The target is a DUF1493 family protein from Bradyrhizobium.

Target sequence: MADIDDAELLESLLSFVQTETLTRRQIILATDIARDLGVDGDDAHEFICRFADQFKVDMSEFDFDMYFGGEGFDLVGLIKSLVVGRSTKAPMTVELLFRAAKQGRWPRHSVA

Starting minibinder sequence: SNVDLEAVYEAIDRFEDYVEANYGELSDERVKAAAAQFTDEFMAEVLARYGASPAELEDPNSELYRLRRRLYYAMRRAARRILRRYA

A model of the two together, with the target as the first chain:
Amino acid sequence: MADIDDAELLESLLSFVQTETLTRRQIILATDIARDLGVDGDDAHEFICRFADQFKVDMSEFDFDMYFGGEGFDLVGLIKSLVVGRSTKAPMTVELLFRAAKQGRWPRHSVA
Amino acid sequence: SNVDLEAVYEAIDRFEDYVEANYGELSDERVKAAAAQFTDEFMAEVLARYGASPAELEDPNSELYRLRRRLYYAMRRAARRILRRYA
Repeated sequence: MADIDDAELLESLLSFVQTETLTRRQIILATDIARDLGVDGDDAHEFICRFADQFKVDMSEFDFDMYFGGEGFDLVGLIKSLVVGRSTKAPMTVELLFRAAKQGRWPRHSVA
Repeated sequence: SNVDLEAVYEAIDRFEDYVEANYGELSDERVKAAAAQFTDEFMAEVLARYGASPAELEDPNSELYRLRRRLYYAMRRAARRILRRYA
């Protein structure tokens, strides 16, 4: 059950994602920052820094390579090959960001 | 100042049109260069419209600095999305 503070936090997060990415698509809890919005590389690094700053999230447990890049991937390289290996990255959903913002710290990597 | 979000989206649309027209010639390096060029052409329009100093584009605490970076990456993402369709 979400209370009013949770609803306000979620609205702030949705607005943040829309503003930071300038996307016109609807942002929902299931939206994946990398797979759906195309945020990766330097873009992703900046996105995470802005998120942590705005929502005051302790990023001590955050592992960038778990969610983004790391295999020599670039936009043009994707054109030349079928997407392989990217399925090994954990999804970074708006729901995950919401949980981190609610807790004030990045969740340890283990399922609920 | 609040830059009109519709104008921002129109700038992205112009870049998308460029990418659609040139997809066979675009490498990753050329995408980066084009995204930077289209971003800075739009930011020049913003500076002129609001009478803002070019120095604001270099100040990390400025909203125009933040907008310039957001727009640049939005254009890079748009290019990736379009080019993937032609792969």

All structures and binding effects described here are computed predictions, and however plausible, none has been measured.

What does Y9L do in the binder's first helix, where Tyr9 hydrogen-bonds to the backbone of target Thr23 and lies against Arg24? The mutant underperforms the starting design, our baseline, by a wide margin in silico. No reliable pose emerges, perhaps because leucine offers this target loop neither a flat ring nor a hydroxyl.

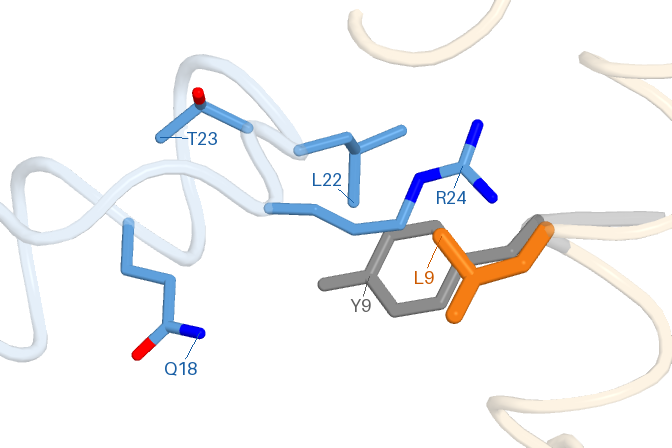
Y9L overlaid on the baseline pose near target Gln18, Leu22, Thr23 and Arg24, with the old side chain gray, the new one orange and the target blue. Only one of the repeated predictions is pictured each time, with dashes for its possible hydrogen bonds; a bond that most other predictions lack is treated as absent in the text.

How does S27T fare, at a binder loop serine with no lasting target contact? Predicted binding is essentially unchanged. Threonine also stays clear of the target, so its extra methyl probably matters little.

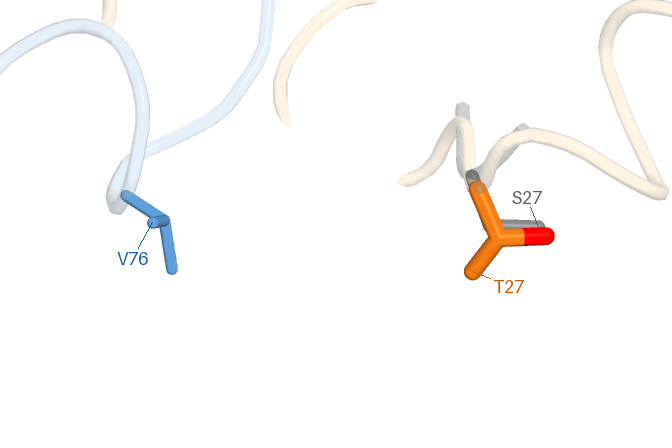
S27T with target Val76.

What about L83M, where Leu83 in the binder's fourth helix has no stable hold on the target? The mutant performs much like the baseline in silico. Methionine is similarly hydrophobic and makes no steady contact either.

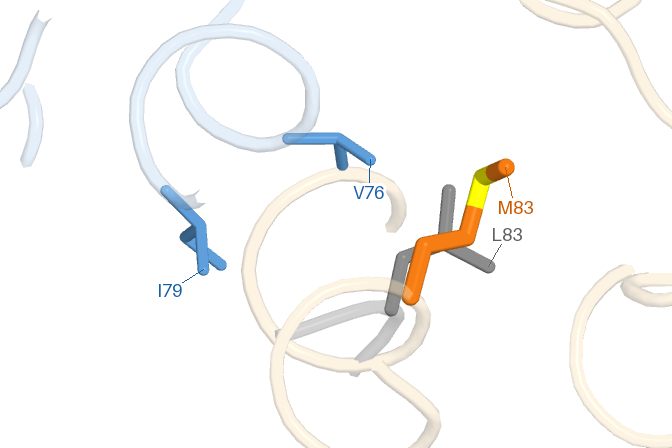
L83M with target Val76 and Ile79.

What happens when Y9E places an acid where binder Tyr9 meets target Thr23 and Arg24? Affinity is expected to fall sharply. The complex cannot be placed with confidence, suggesting that a charge complementary to Arg24 is no substitute for the ring.

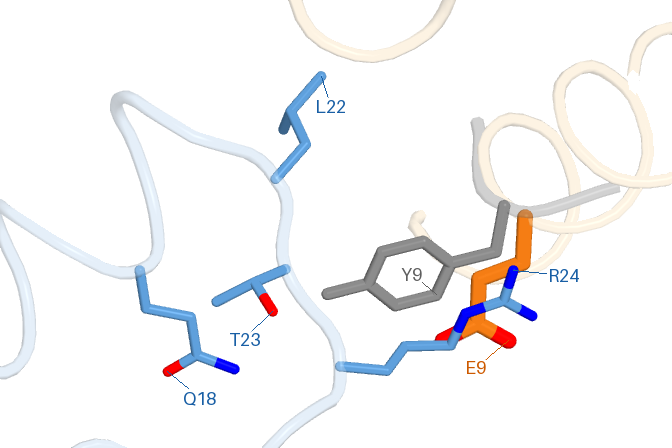
Y9E overlaid on the baseline pose near target Leu22, Thr23 and Arg24.

How does S27D affect the binder loop, whose Ser27 stands apart from the target? It is predicted to improve binding and becomes the baseline. Asp27 forms no lasting contact either, so the contacts leave the gain unexplained.

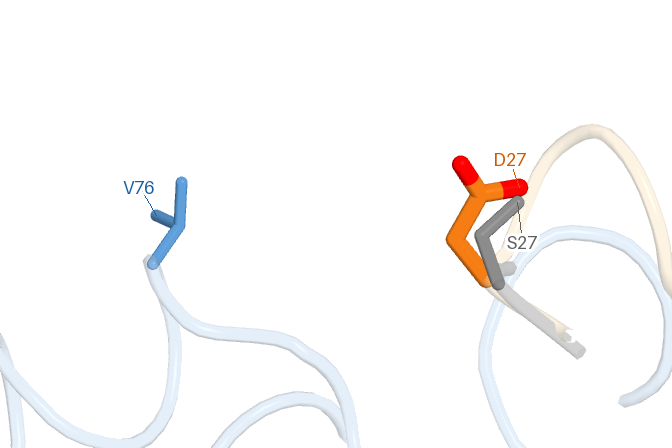
S27D with target Val76.

What follows from R76K, given that Arg76 in the binder's fourth helix only grazes target Asp42? This mutant outperforms the baseline in silico and is carried forward. Lys76 keeps the charge without a steady partner, while binder Arg80 loses a hydrogen bond to the backbone of target Gly38. Neither observation accounts for the benefit.

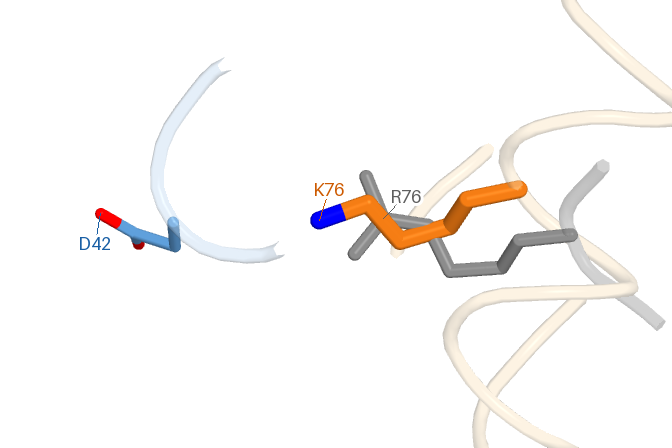
R76K with target Asp42.

What is the effect of Y9D/A74V/R84K, where binder Tyr9, Ala74 and Arg84 rest on target Arg24, Leu22 and Leu78, respectively? The combination is predicted to impair binding severely, and it yields no dependable pose. Losing Tyr9 again could be enough, though valine might also crowd Leu22.

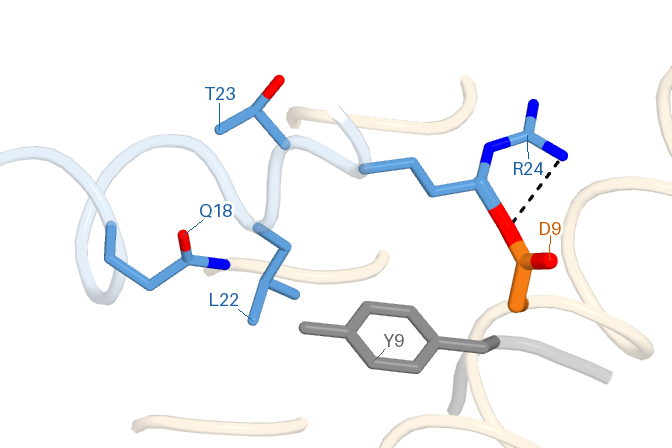
Y9D with target Gln18, Leu22, Thr23 and Arg24.

Does Y86H matter, when Tyr86 near the binder's end has no persistent target contact? It is expected to reduce affinity. His86 is equally detached, while binder Tyr9 gains packing on target Leu22 and binder Arg77 bonds to the backbone of target Leu37. These additions do not explain the decline.

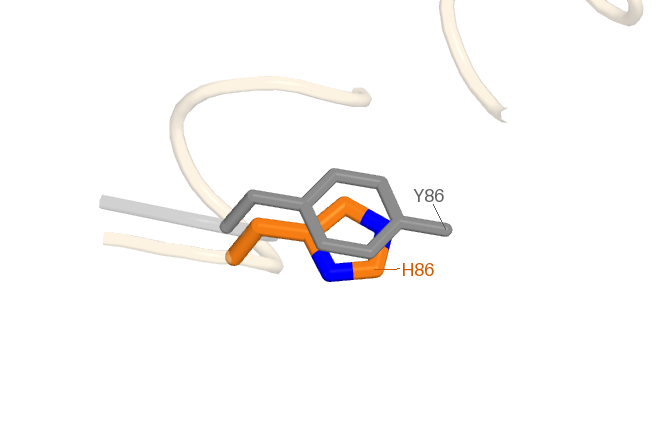
Y86H, with no target residue close enough to draw.

What does R77L bring to the fourth helix? Binder Arg77 hydrogen-bonds to the backbone of target Thr21, packs against Thr21, Gly38 and Val39, and forms a salt bridge with Asp43. The mutant underperforms badly in silico, with no trustworthy pose. Leucine cannot make those polar bonds, which this baseline appears to depend on.

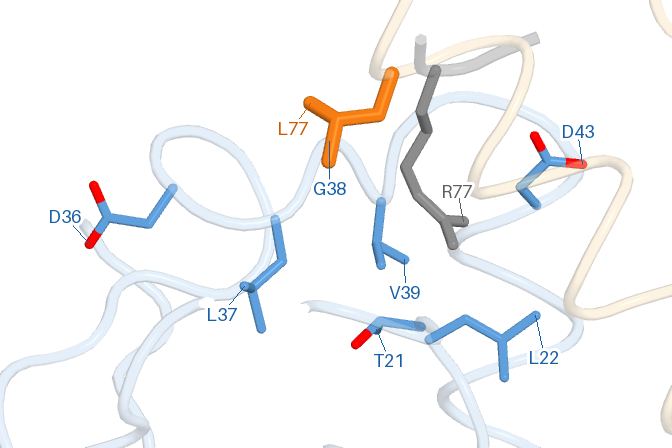
R77L with target Thr21, Gly38, Val39 and Asp43.

How does Y73R/R77H/R80Y fare along the same helix? Besides Arg77 and its partners, it involves binder Tyr73, lying on target Asp42, Asp43 and Glu46, and binder Arg80, brushing target Asp40 and Leu78. A large loss of affinity is expected.

The pose shifts: Arg73 pairs with target Asp43, His77 bonds to the Asp36 backbone, and Tyr80 rests on Phe73, Asp74 and Leu75. Binder Arg81 also approaches the like charge of target Arg25. The new arrangement seems a poorer fit, though no single edit can be blamed.

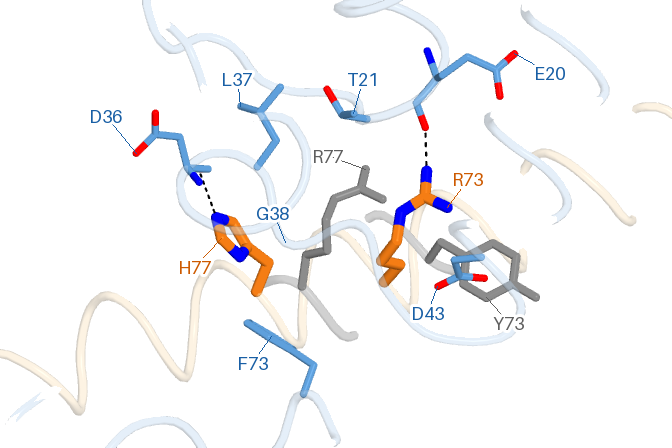
R77H and Y73R with target Glu20, Asp36, Asp43 and Phe73.

What comes of D17A, at a first-helix binder aspartate with no regular target partner? Computed binding stays about level. Ala17 remains outside the interface, and a new salt bridge from binder Arg80 to target Asp40 brings no evident benefit.

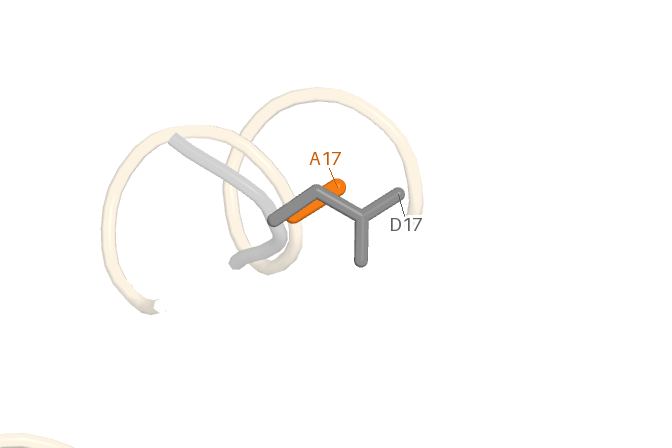
D17A, with no target residue within drawing range.

And Y65F, which removes the hydroxyl from a fourth-helix binder tyrosine that skims target Arg50? The mutant matches the baseline in silico. Phe65 makes no steady contact and binder Tyr73 leaves target Asp42, so both contacts look dispensable.

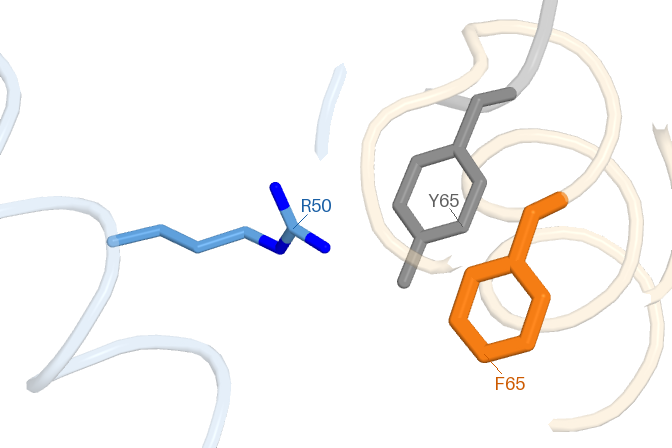
Y65F with target Arg50.

Where does D13Y/R77N/R84F lead? Binder Asp13 pairs with target Arg24, binder Arg77 with target Asp43, and binder Arg84 lies on target Leu78. The mutant is predicted to impair binding greatly, and no convincing pose forms. Losing salt bridges on both helices is a plausible cause, but the edits cannot be separated.

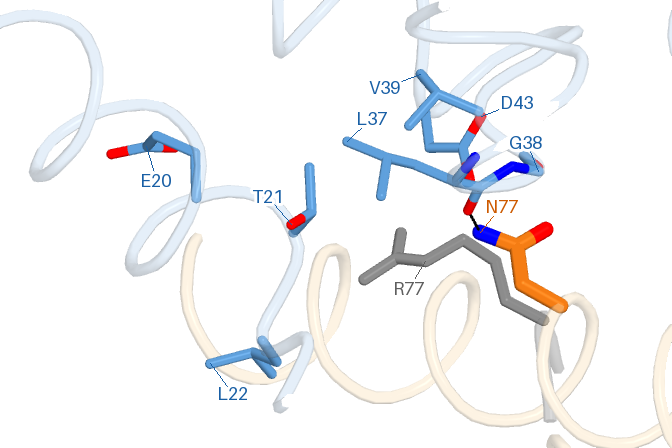
R77N with target Thr21, Gly38, Val39 and Asp43.

What about I12P/R80E/L83H? Binder Ile12 packs against target Leu22, binder Arg80 lightly meets target Asp40 and Leu78, and binder Leu83 grazes target Leu75. This mutant underperforms heavily in silico and has no reliable pose. Proline may disrupt the first helix, and glutamate may repel Asp40.

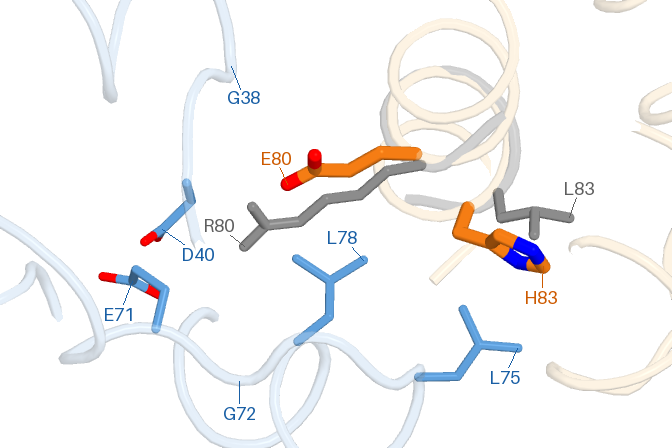
R80E and L83H overlaid on the baseline pose near target Asp40, Glu71, Leu75 and Leu78.

How does D27S/Q37R/R77L compare? Binder Asp27 and second-helix Gln37 have no stable target contacts, while Arg77 engages target Thr21, Gly38, Val39 and Asp43. The combination is expected to enhance affinity and becomes the baseline.

Leu77 packs on target Thr21, Val39 and Asp43, the restored Ser27 grazes Phe73 and Asp74, and Arg37 has no steady partner. Binder Asp28 gains a hydrogen bond to the backbone of target Phe73, and binder Arg69 a salt bridge to target Glu20. Since R77L alone fared so poorly, its companions probably permit an arrangement that accommodates leucine, though their separate roles are unknown.

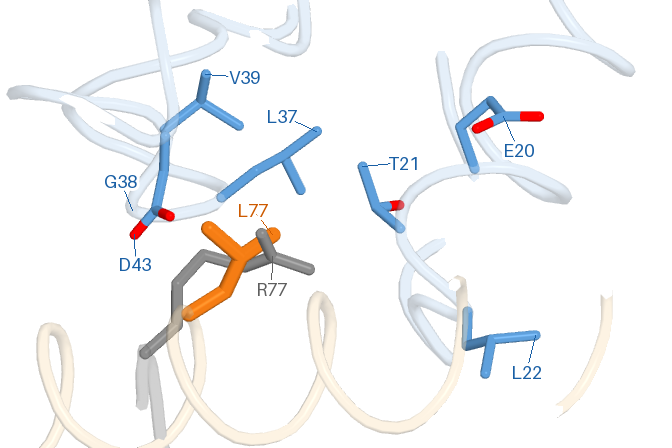
R77L with target Thr21, Val39 and Asp43.

What does R81Y do, where Arg81 in the binder's fourth helix lies against target Leu37 and hydrogen-bonds to its backbone? It is predicted to impair binding drastically, leaving no credible pose. A rigid ring probably cannot reach that backbone as the long, flexible arginine does.

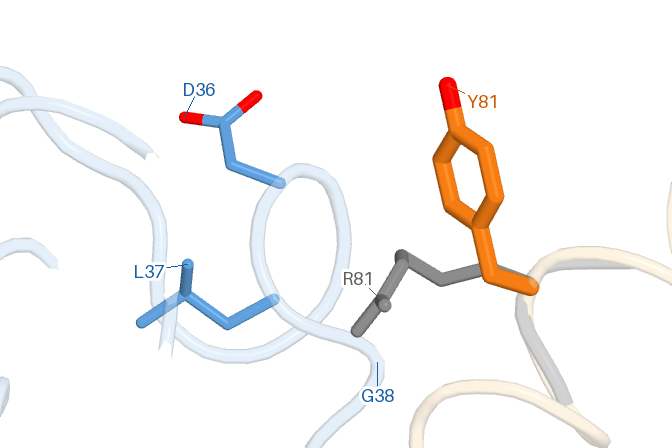
R81Y overlaid on the baseline pose near target Asp36, Leu37 and Gly38.

What results from E16Q/Y23H/Y73F? In the first helix, binder Glu16 brushes target Arg24 and binder Tyr23 rests on target Leu75. Binder Tyr73 packs on target Thr21, Asp43 and Glu46 and bonds to the Asp43 backbone. Expected affinity hardly moves, so the baseline stays.

Gln16 and His23 hold no steady contacts, but Phe73 packs against target Asp43, Glu46 and Phe47. The ring may matter more than its hydroxyl, although a new bond from binder Arg80 to the target Asp40 backbone could mask a loss.

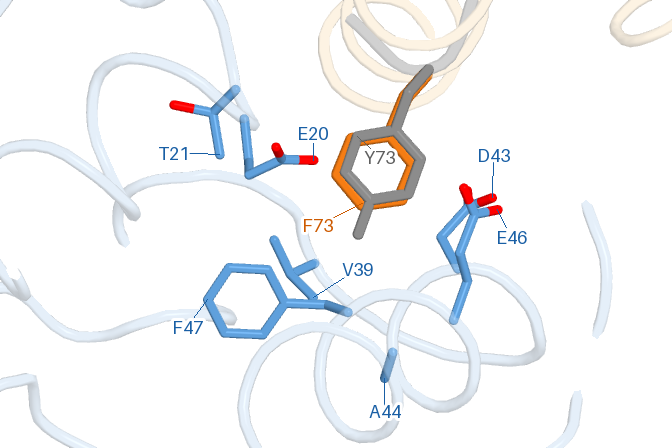
Y73F with target Asp43, Glu46 and Phe47.

How does Y23T/L26P/Y86L fare? Binder Tyr23 packs on target Leu75, which binder Tyr86 also grazes, and binder Leu26 skims target Phe73 and Asp74. The mutant falls far below the baseline in silico, without a well-defined pose. Smaller side chains may leave Leu75 uncovered, or proline may distort the binder loop.

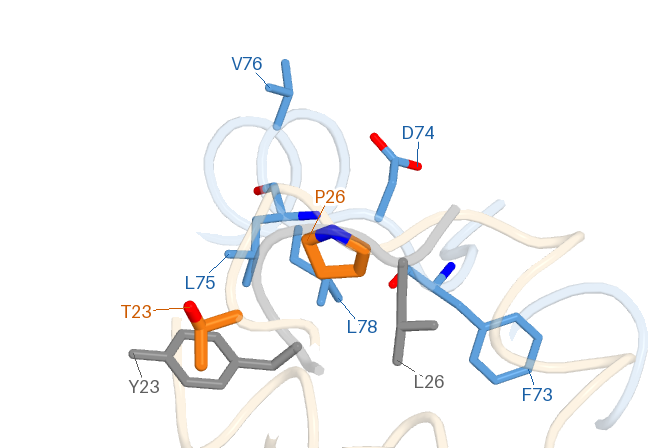
Y23T and L26P overlaid on the baseline pose near target Phe73, Asp74 and Leu75.

What happens with L26F/L83R/A87E, where binder Leu26 brushes target Phe73 and Asp74, binder Leu83 packs on that Phe73, and binder Ala87 meets target Leu78 and Ile79? The edits are expected to reduce affinity steeply, and no dependable pose is found. Charges placed against this hydrophobic patch are a likely cause, though the bulkier Phe26 may contribute.

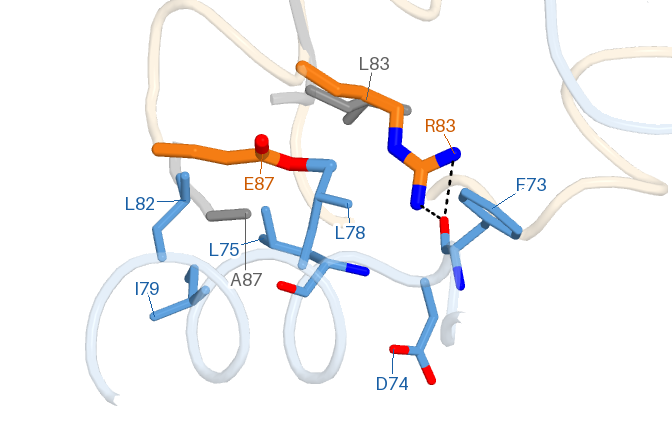
A87E and L83R with target Phe73, Leu78 and Ile79.

The best design overall carries Q37R/R76K/R77L, with position 27 back to serine. It far outperforms the start in silico, and its interface is predicted with confidence.

Final sequence: SNVDLEAVYEAIDRFEDYVEANYGELSDERVKAAAARFTDEFMAEVLARYGASPAELEDPNSELYRLRRRLYYAMKLAARRILRRYA

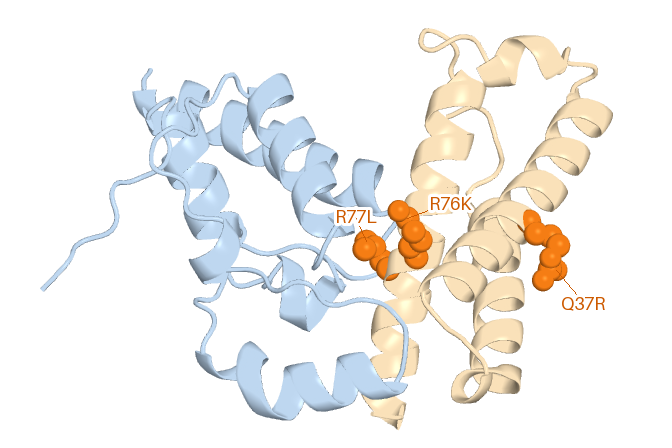
The final complex, with the target pale blue, the binder pale orange and side chains that differ from the start as orange spheres.

Against this target, the predictions favor keeping binder Tyr9 on the loop bearing target Leu22 and Arg24, with binder Asp13 supplying an acid for Arg24. The fourth helix carries most of the interface. Its Leu71 and Ala74 cover target Leu22, an aromatic ring at 73 lies on target Asp43 and Glu46, and leucine at 77 suits target Thr21 and Val39, though only alongside its companion edits.

Long basic side chains meet the target's acids: binder Arg69 and Arg70 pair with Glu20, Lys76 and Arg80 with Asp43, and Arg84 with Asp40 and Glu71. Binder Arg81 reaches the target Leu37 backbone. Nonpolar binder residues Val31, Ala79 and Leu83 surround target Phe73, and binder Ala87 meets target Leu78 and Ile79.

The predictions argue against leucine or acids at binder position 9, tyrosine at 81, histidine at 86, and removing Arg77 on its own. Less certainly, since they were tested only in combinations, they disfavor prolines at 12 and 26, an acid at 80, and charges at 83 and 87.